The starting design is a 91-residue helical minibinder, and it lies against the C-terminal helices of YqeK, a symmetrical bis(5'-nucleosyl)-tetraphosphatase from Fusobacterium. All the structures and outcomes here are computed, so they are plausible forecasts that no experiment has checked.

The target's sequence: MDIEKLREIVKNKLPEKRYIHTLGVEKVCVELAKKYGVDEEKIRVAALLHDYLKKDNVETLKEICKDMPEAKGYENLPEIFHSLAGYEVVKKEFEIDDEDILNSIKYHTIGRKNMSILEKIIYIGDAIEENRDYPNVDEIRKKTFQDIDEGIIFEISRKLEYLKEKGGIIHKNTKEMLEDLVSKQELKQ

The starting binder's sequence: MKKEKAEKLADKAVKAARKVGKKSGQPDEIEEAIEIAKKRLKKKKEKDPTARPTSFIPYLVHFLLKKGFDDLAYKVAKELLTIRDEEKKEQ

Modelled complex:
């Protein structure tokens, strides 16, 4: 796939601020791919497309996701549907059959257990790209470049603090991801 | 020597988990989770003598998540990683 053509398509699809975020994700994910040994072209494609549906109508996205187990019971989490629907829409519109790319888009908001390294990179890259300025972002960047699993655990912790303050709920996939990563960290000792 | 270090790290993990519980106003929930995680580790050691004392850590996080104490689970996980990283620097 021609990466420059892909950037132009995404630029025309997304508002300027979302496109700037998308380029930030691509940049940090390429750096992570070099560190962790992942195909750079796959990372660029996944990063550029991860938010492709970000500004689409949420009710339309929910309809695309209605038979997905990950969507069942989570209609009150509108922020997950652009990622879930992305699997089907990106597969069709860009004729992408690479499951690793598709799953990295699908799970970039909620995570899952047993994520591939590409999935982990897209998940954390979304949270630590250069335009993010929340407190603790530099700590999460440092942890991620030392050990991507540790970086993700710290990001899960940050996300859960915000959800608790707002009275939100956490997706079961995110809980399963935390448990999986903690178990894998124990084995690295 | 490696067994002694793992036991010391496990003891630090228990202390850290209790501190998290007190700060969160949930000391009883943490004590219950610690007890269950220790029982699970004891059963594991009976079947696998190479089981590490620190294996109770993922059991603790698992129980907290299963009981719906999500806030406790992530705070415990974060604190235990911090302790682990400090121990590595001392090697």
């Amino acid at each position: 796939m021609d990466i420059e053509k892909l950037r132009e398509i995404v630029k025309n699809k997304l508002p300027e601020k979302r496109y700037i975020h998308t380029l930030g994700v691509e940049k940090v994910c390429v750096e992570l791919a070099k560190k962790y040994g992942v195909d750079e072209e796959k990372i660029r494609v996944a990063a550029l497309l991860h938010d492709y549906l970000k500004k689409d109508n949420v009710e339309t996205l929910k309809e695309i996701c209605k038979d997905m187990p990950e969507a069942k019971g989570y209609e009150n989490l509108p922020e997950i549907f652009h990622s879930l629907a992305g699997y089907e829409v990106v597969k069709k519109e860009f004729e992408i059959d690479d499951e690793d790319i598709l799953n990295s888009i699908k799970y970039h908001t909620i995570g899952r257990k047993n994520m591939s390294i590409l999935e982990k990179i897209i998940y954390i890259g979304d949270a630590i790209e250069e335009n993010r300025d929340y407190p603790n972002v530099d700590e999460i960047r440092k942890k991620t470049f030392q050990d991507i699993d540790e970086g993700i655990i710290f990001e899960i912790s940050r996300k859960l603090e915000y959800l608790k303050e707002k009275g939100g709920i956490i997706h079961k996939n995110t809980k399963e991801m935390l448990e999986d990563l903690v178990s894998k960290q124990e084995l690295k000792q | 020597m490696k067994k002694e270090k793992a036991e010391k790290l496990a003891d630090k993990a228990v202390k850290a988990a209790r501190k998290v519980g007190k700060k969160s106003g949930q000391p009883d929930e943490i004590e219950e989770a610690i007890e269950i995680a220790k029982k699970r580790l004891k059963k594991k050691k009976e079947k696998d003598p190479t089981a590490r004392p620190t294996s109770f850590i993922p059991y603790l996080v698992h129980f907290l998540l299963k009981k719906g104490f999500d806030d406790l689970a992530y705070k415990v996980a974060k604190e235990l990683l911090t302790i682990r990283d400090e121990e590595k620097k001392e090697q």

Every target residue we meet is numbered 143 or higher, and lower numbers belong to the binder. The binder's third helix runs along the target from Lys175 to Glu186, the loop before it reaches Glu186, and the fourth helix covers the stretch from Lys143 to Lys164. Each variant is compared with the parent, the best design so far.

We begin with Tyr74 to Phe, Glu87 to Tyr and Lys88 to Arg, all in the fourth helix, and the variant is superior by the score. Tyr74 hydrogen-bonds to the target's Glu161 backbone. Phe gives that up and settles among Ile156, Ser157, Leu160, Ile170 and Leu178, a mostly hydrophobic patch suited to a ring with no hydroxyl. Arg88 gains a hydrogen bond to the Gln189 backbone, while position 87 stays out of contact. We cannot divide the credit, and all three edits carry forward.

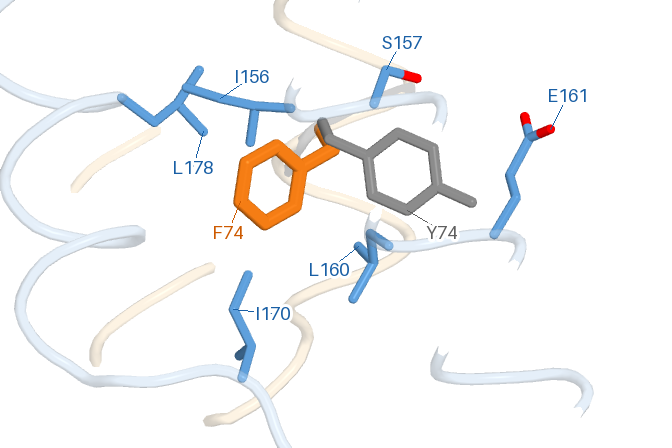
Tyr74 to Phe near Ile156, Leu160 and Leu178, with the old side chain gray, the new one orange and target residues blue. These views use one predicted model apiece and draw its polar contacts as dashes; the text goes by what most predictions agree on, which may be fewer bonds.

Ala73 to Thr, in the same helix, is inferior by the score. Either side chain only grazes the target's Leu178, though neighboring Phe74 loses its packing on Ser157. A beta-branched residue may sit less comfortably in this helix, so Ala stays.

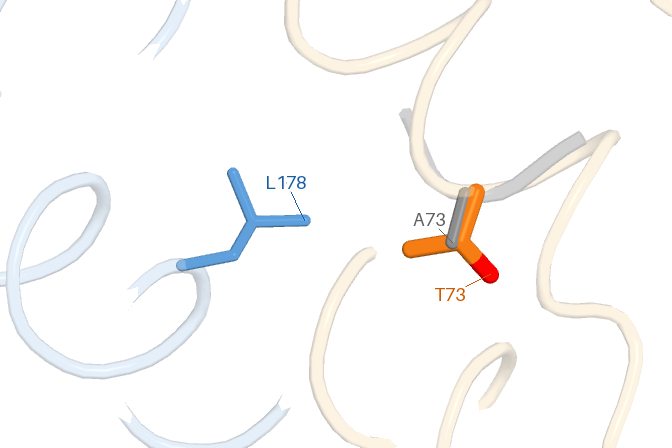
Ala73 to Thr beside the target's Leu178.

Asp85 to Glu leaves the score about level. Both acids form a salt bridge with the target's Lys143. Glu escapes the like charge of Glu150, whose salt bridge passes from the binder's Arg84 to Arg88. The charges seem to trade partners without net gain, and the parent stands.

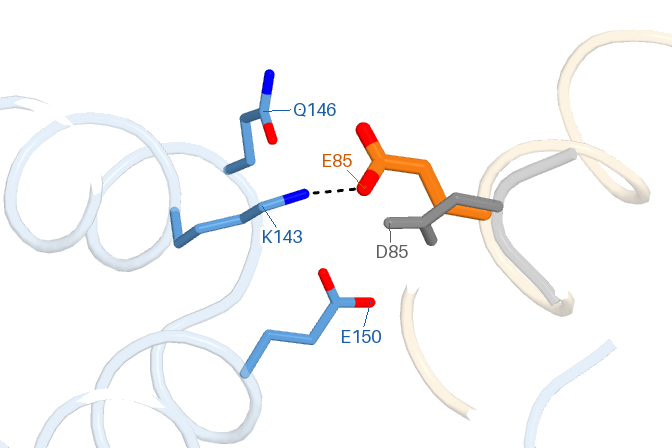
Asp85 to Glu with the target's Lys143 and Glu150.

Next come Thr54 to Ile, Ser55 to Asn and Arg88 to Val, which together prove inferior by the score. At the start of the third helix, Thr54 and Ser55 hydrogen-bond to the target's Glu186, whereas Ile only brushes Leu187 and Asn only brushes Glu186. Val88 cannot replace the bond from Arg to Gln189. Any of these polar losses could matter, and no edit is kept.

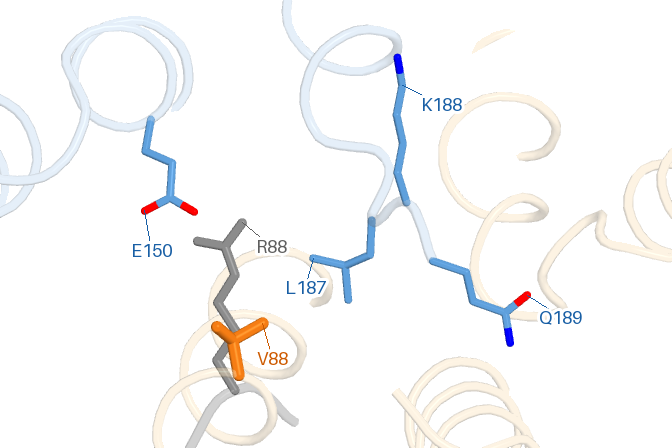
Arg88 to Val near the target's Glu150 and Gln189.

With Arg84 to Tyr, late in the fourth helix, the variant is far superior by the score. Arg makes a salt bridge with the target's Glu150 and a hydrogen bond to Gln185. Tyr gives up both and lies against Gln185 and Gln189, and the binder's Met1 and Leu9 now also pack on Gln189. A broad ring apparently suits these glutamines better than a flexible charge does. This becomes the parent.

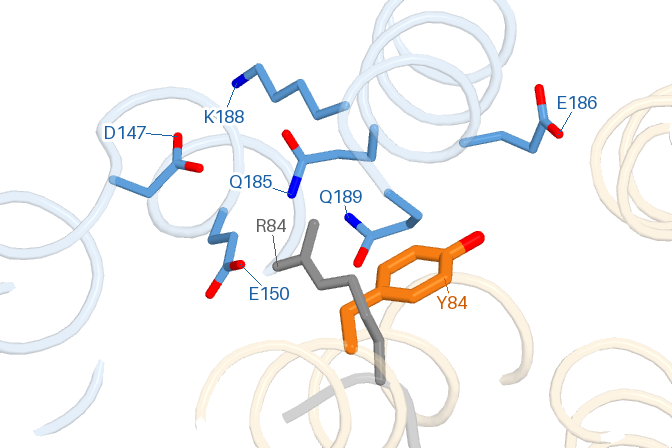
Arg84 to Tyr among the target's Glu150, Gln185 and Gln189.

Changing that Tyr84 to Lys is inferior by the score. Lys hydrogen-bonds to the target's Gln185, but the ring's packing disappears, as does the contact between Leu9 and Gln189. This supports the reading that surface coverage matters more here than hydrogen bonds, and Tyr remains.

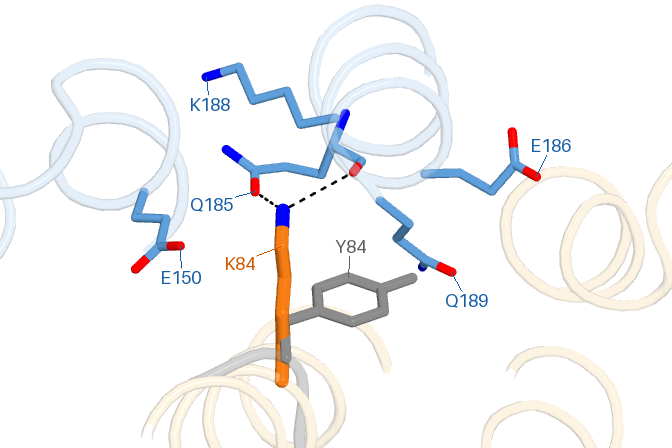
Tyr84 to Lys near the target's Gln185 and Gln189.

Lys43 to Ala, Tyr59 to Phe and Asp85 to Glu make a variant roughly tied with the parent. Positions 43 and 59, in the second and third helices, have no lasting contact with the target before or after. Glu85 again preserves the salt bridge to Lys143. The parent is unchanged.

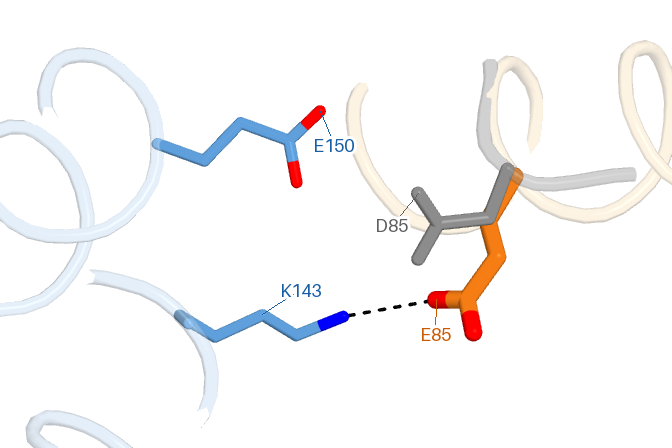
Asp85 to Glu between the target's Lys143 and Glu150.

By the score, Pro58 to Val is inferior. Both residues pack from the third helix onto the target's Ser183 and Glu186, so the contacts do not explain the drop. Proline's rigid ring may help shape the start of this helix, and we retain it.

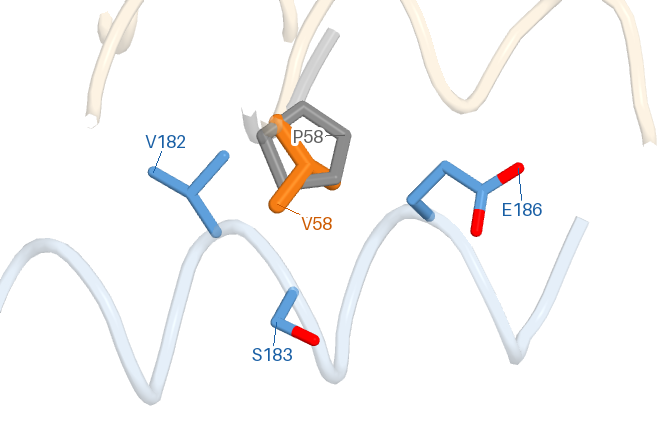
Pro58 to Val facing the target's Ser183 and Glu186.

Arg52 to His, in the loop before the third helix, is far inferior by the score. Arg holds the target's Glu186 through a salt bridge and a hydrogen bond to its backbone. With His, the complex cannot be placed reliably. A shorter, mostly neutral side chain probably cannot supply that anchor, so Arg stays.

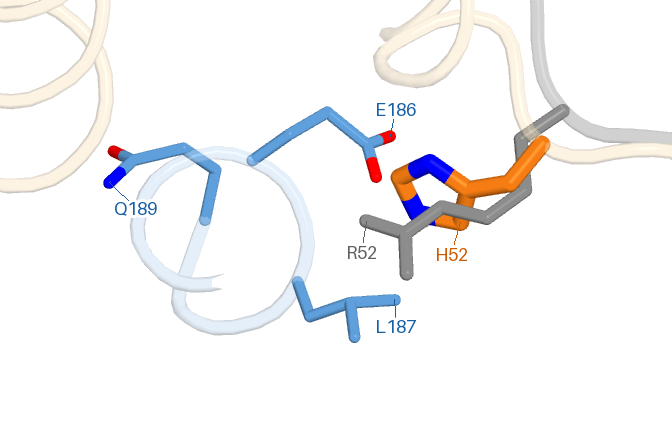
Arg52 to His near the target's Glu186, with the variant overlaid on the earlier design's pose.

Combining Arg52 to Asn, Phe74 to His and Arg88 to Gln also gives a far inferior variant by the score, with no dependable pose. The edits remove the charges that pair with the target's Glu186 and, in this parent, Glu150, and put a polar ring where Phe meets Ile156, Leu160 and Leu178. Losing Arg52 might suffice, but the effects cannot be separated. All are dropped.

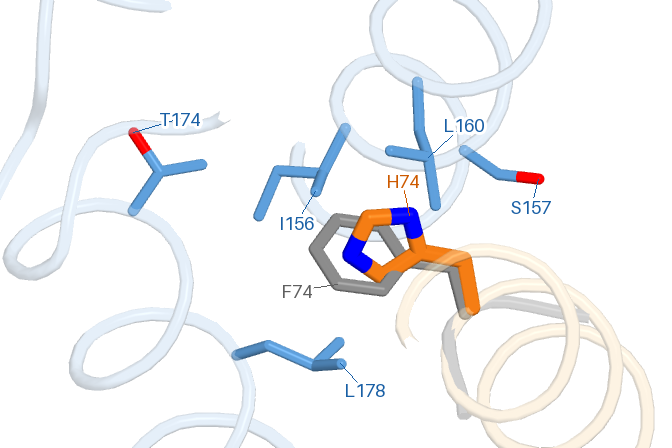
Phe74 to His near the target's Ile156, Leu160 and Leu178, overlaid on the earlier design's pose.

Ile83 to Val, in the fourth helix, comes out superior by the score. Neither residue has steady contact with the target, yet the binder's Ile57 now packs on Glu186 and Arg88 hydrogen-bonds to Gln189. The smaller side chain may let the helices settle differently, an indirect effect. Val83 joins the parent.

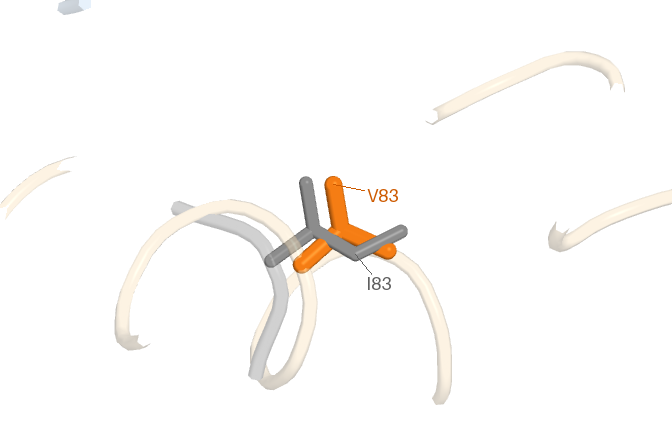
Ile83 to Val, with no target residue close enough to draw.

Thr50 to Asp, Pro58 to Val and Tyr84 to Lys are together far inferior by the score. Loop position 50 stays off the target, Val58 packs on Val182 and Ser183 but leaves Glu186, and Lys84 swaps the ring's packing for polar bonds to Glu150 and Gln185. The binder's Lys44 gains a salt bridge to Glu186 while Arg52 loses its own. Two of these edits already cost something alone, so we cannot single out Asp50. The parent holds.

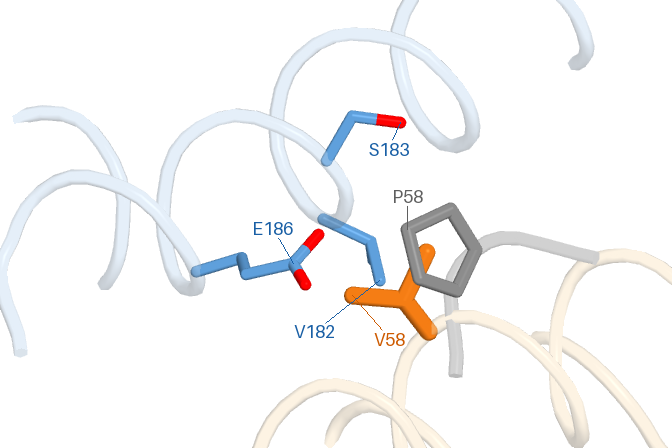
Pro58 to Val beside the target's Val182, Ser183 and Glu186.

The variant with Ala37 to Gly, Val61 to Ile and Phe74 to Leu is superior by the score. Position 37, in the second helix, stays clear of the target. Ile61, in the third, keeps Val182 but leaves Leu178. Leu74 retains Ile156, Leu160 and Leu178 and trades Ile170 for Ser157, to which the binder's Lys78 now hydrogen-bonds. The patch seems to accept an aliphatic side chain, although no edit is isolated. All three carry forward.

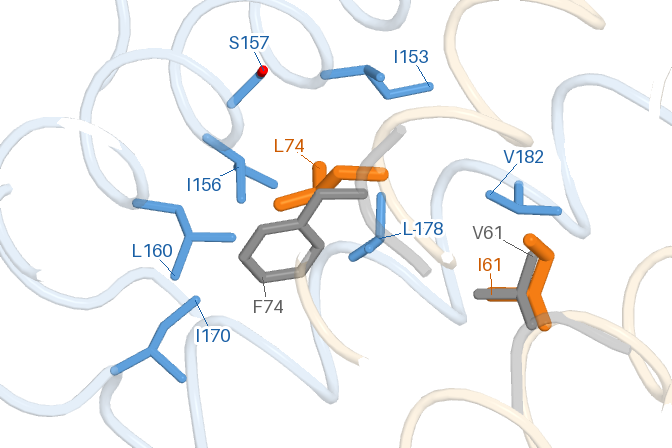
Phe74 to Leu and Val61 to Ile against the target's Ile156, Leu160, Leu178 and Val182.

Asp48 to Asn, Tyr59 to Phe and Asp71 to Glu yield a variant far inferior by the score. Loop position 48 and helix position 59 have no steady target contact, and Glu71, in the fourth helix, keeps the salt bridge to Lys164. Elsewhere, however, Arg52 and Thr54 lose their bonds to Glu186, despite a new one from Ser55. The edits are discarded.

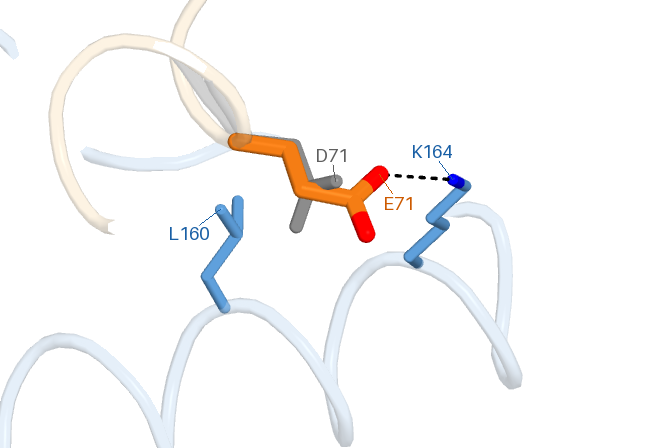
Asp71 to Glu near the target's Leu160 and Lys164.

Asp71 to Glu alone scores about the same as the parent, which we keep. Either acid reaches the target's Lys164. Since Tyr59 to Phe also appeared in a neutral variant, the preceding drop may stem from Asn48 unsettling the loop that carries Arg52, though that edit is never tested alone.

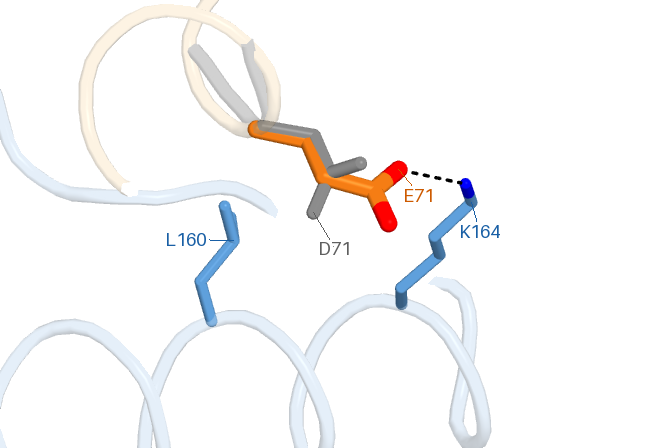
Asp71 to Glu with the target's Lys164 and neighboring Leu160.

The best design therefore carries Gly37, Ile61, Leu74, Val83, Tyr84, Tyr87 and Arg88. It is far superior to the start by the score, and its predicted interface is confident.

Its sequence: MKKEKAEKLADKAVKAARKVGKKSGQPDEIEEAIEIGKKRLKKKKEKDPTARPTSFIPYLIHFLLKKGFDDLALKVAKELLTVYDEYRKEQ

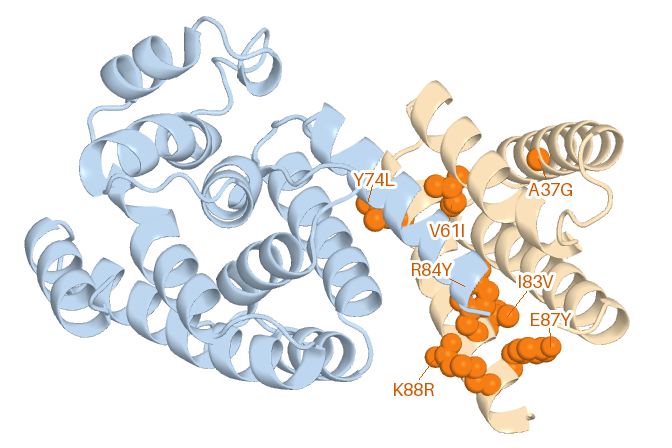
The final complex, with the target pale blue, the binder pale orange and side chains that differ from the start as orange spheres.

So what does this target want? The predictions favor a long positive side chain at binder position 52 to hold Glu186, supported by Thr54's hydroxyl and with Pro58 nearby. They favor a hydrophobic residue at 74 for Ile156, Leu160 and Leu178, and an aromatic ring at 84 across Gln185 and Gln189. Ile61, Leu65 and Leu81 supply further packing, although the last two are never varied. Around the edges, either acid serves at 71 and 85 opposite Lys164 and Lys143, and Arg88 pairs with Glu150. The predictions argue against shortening and neutralizing Arg52, against Thr73, Val58 or Lys84, and for caution with any change that loosens the loop's hold on Glu186.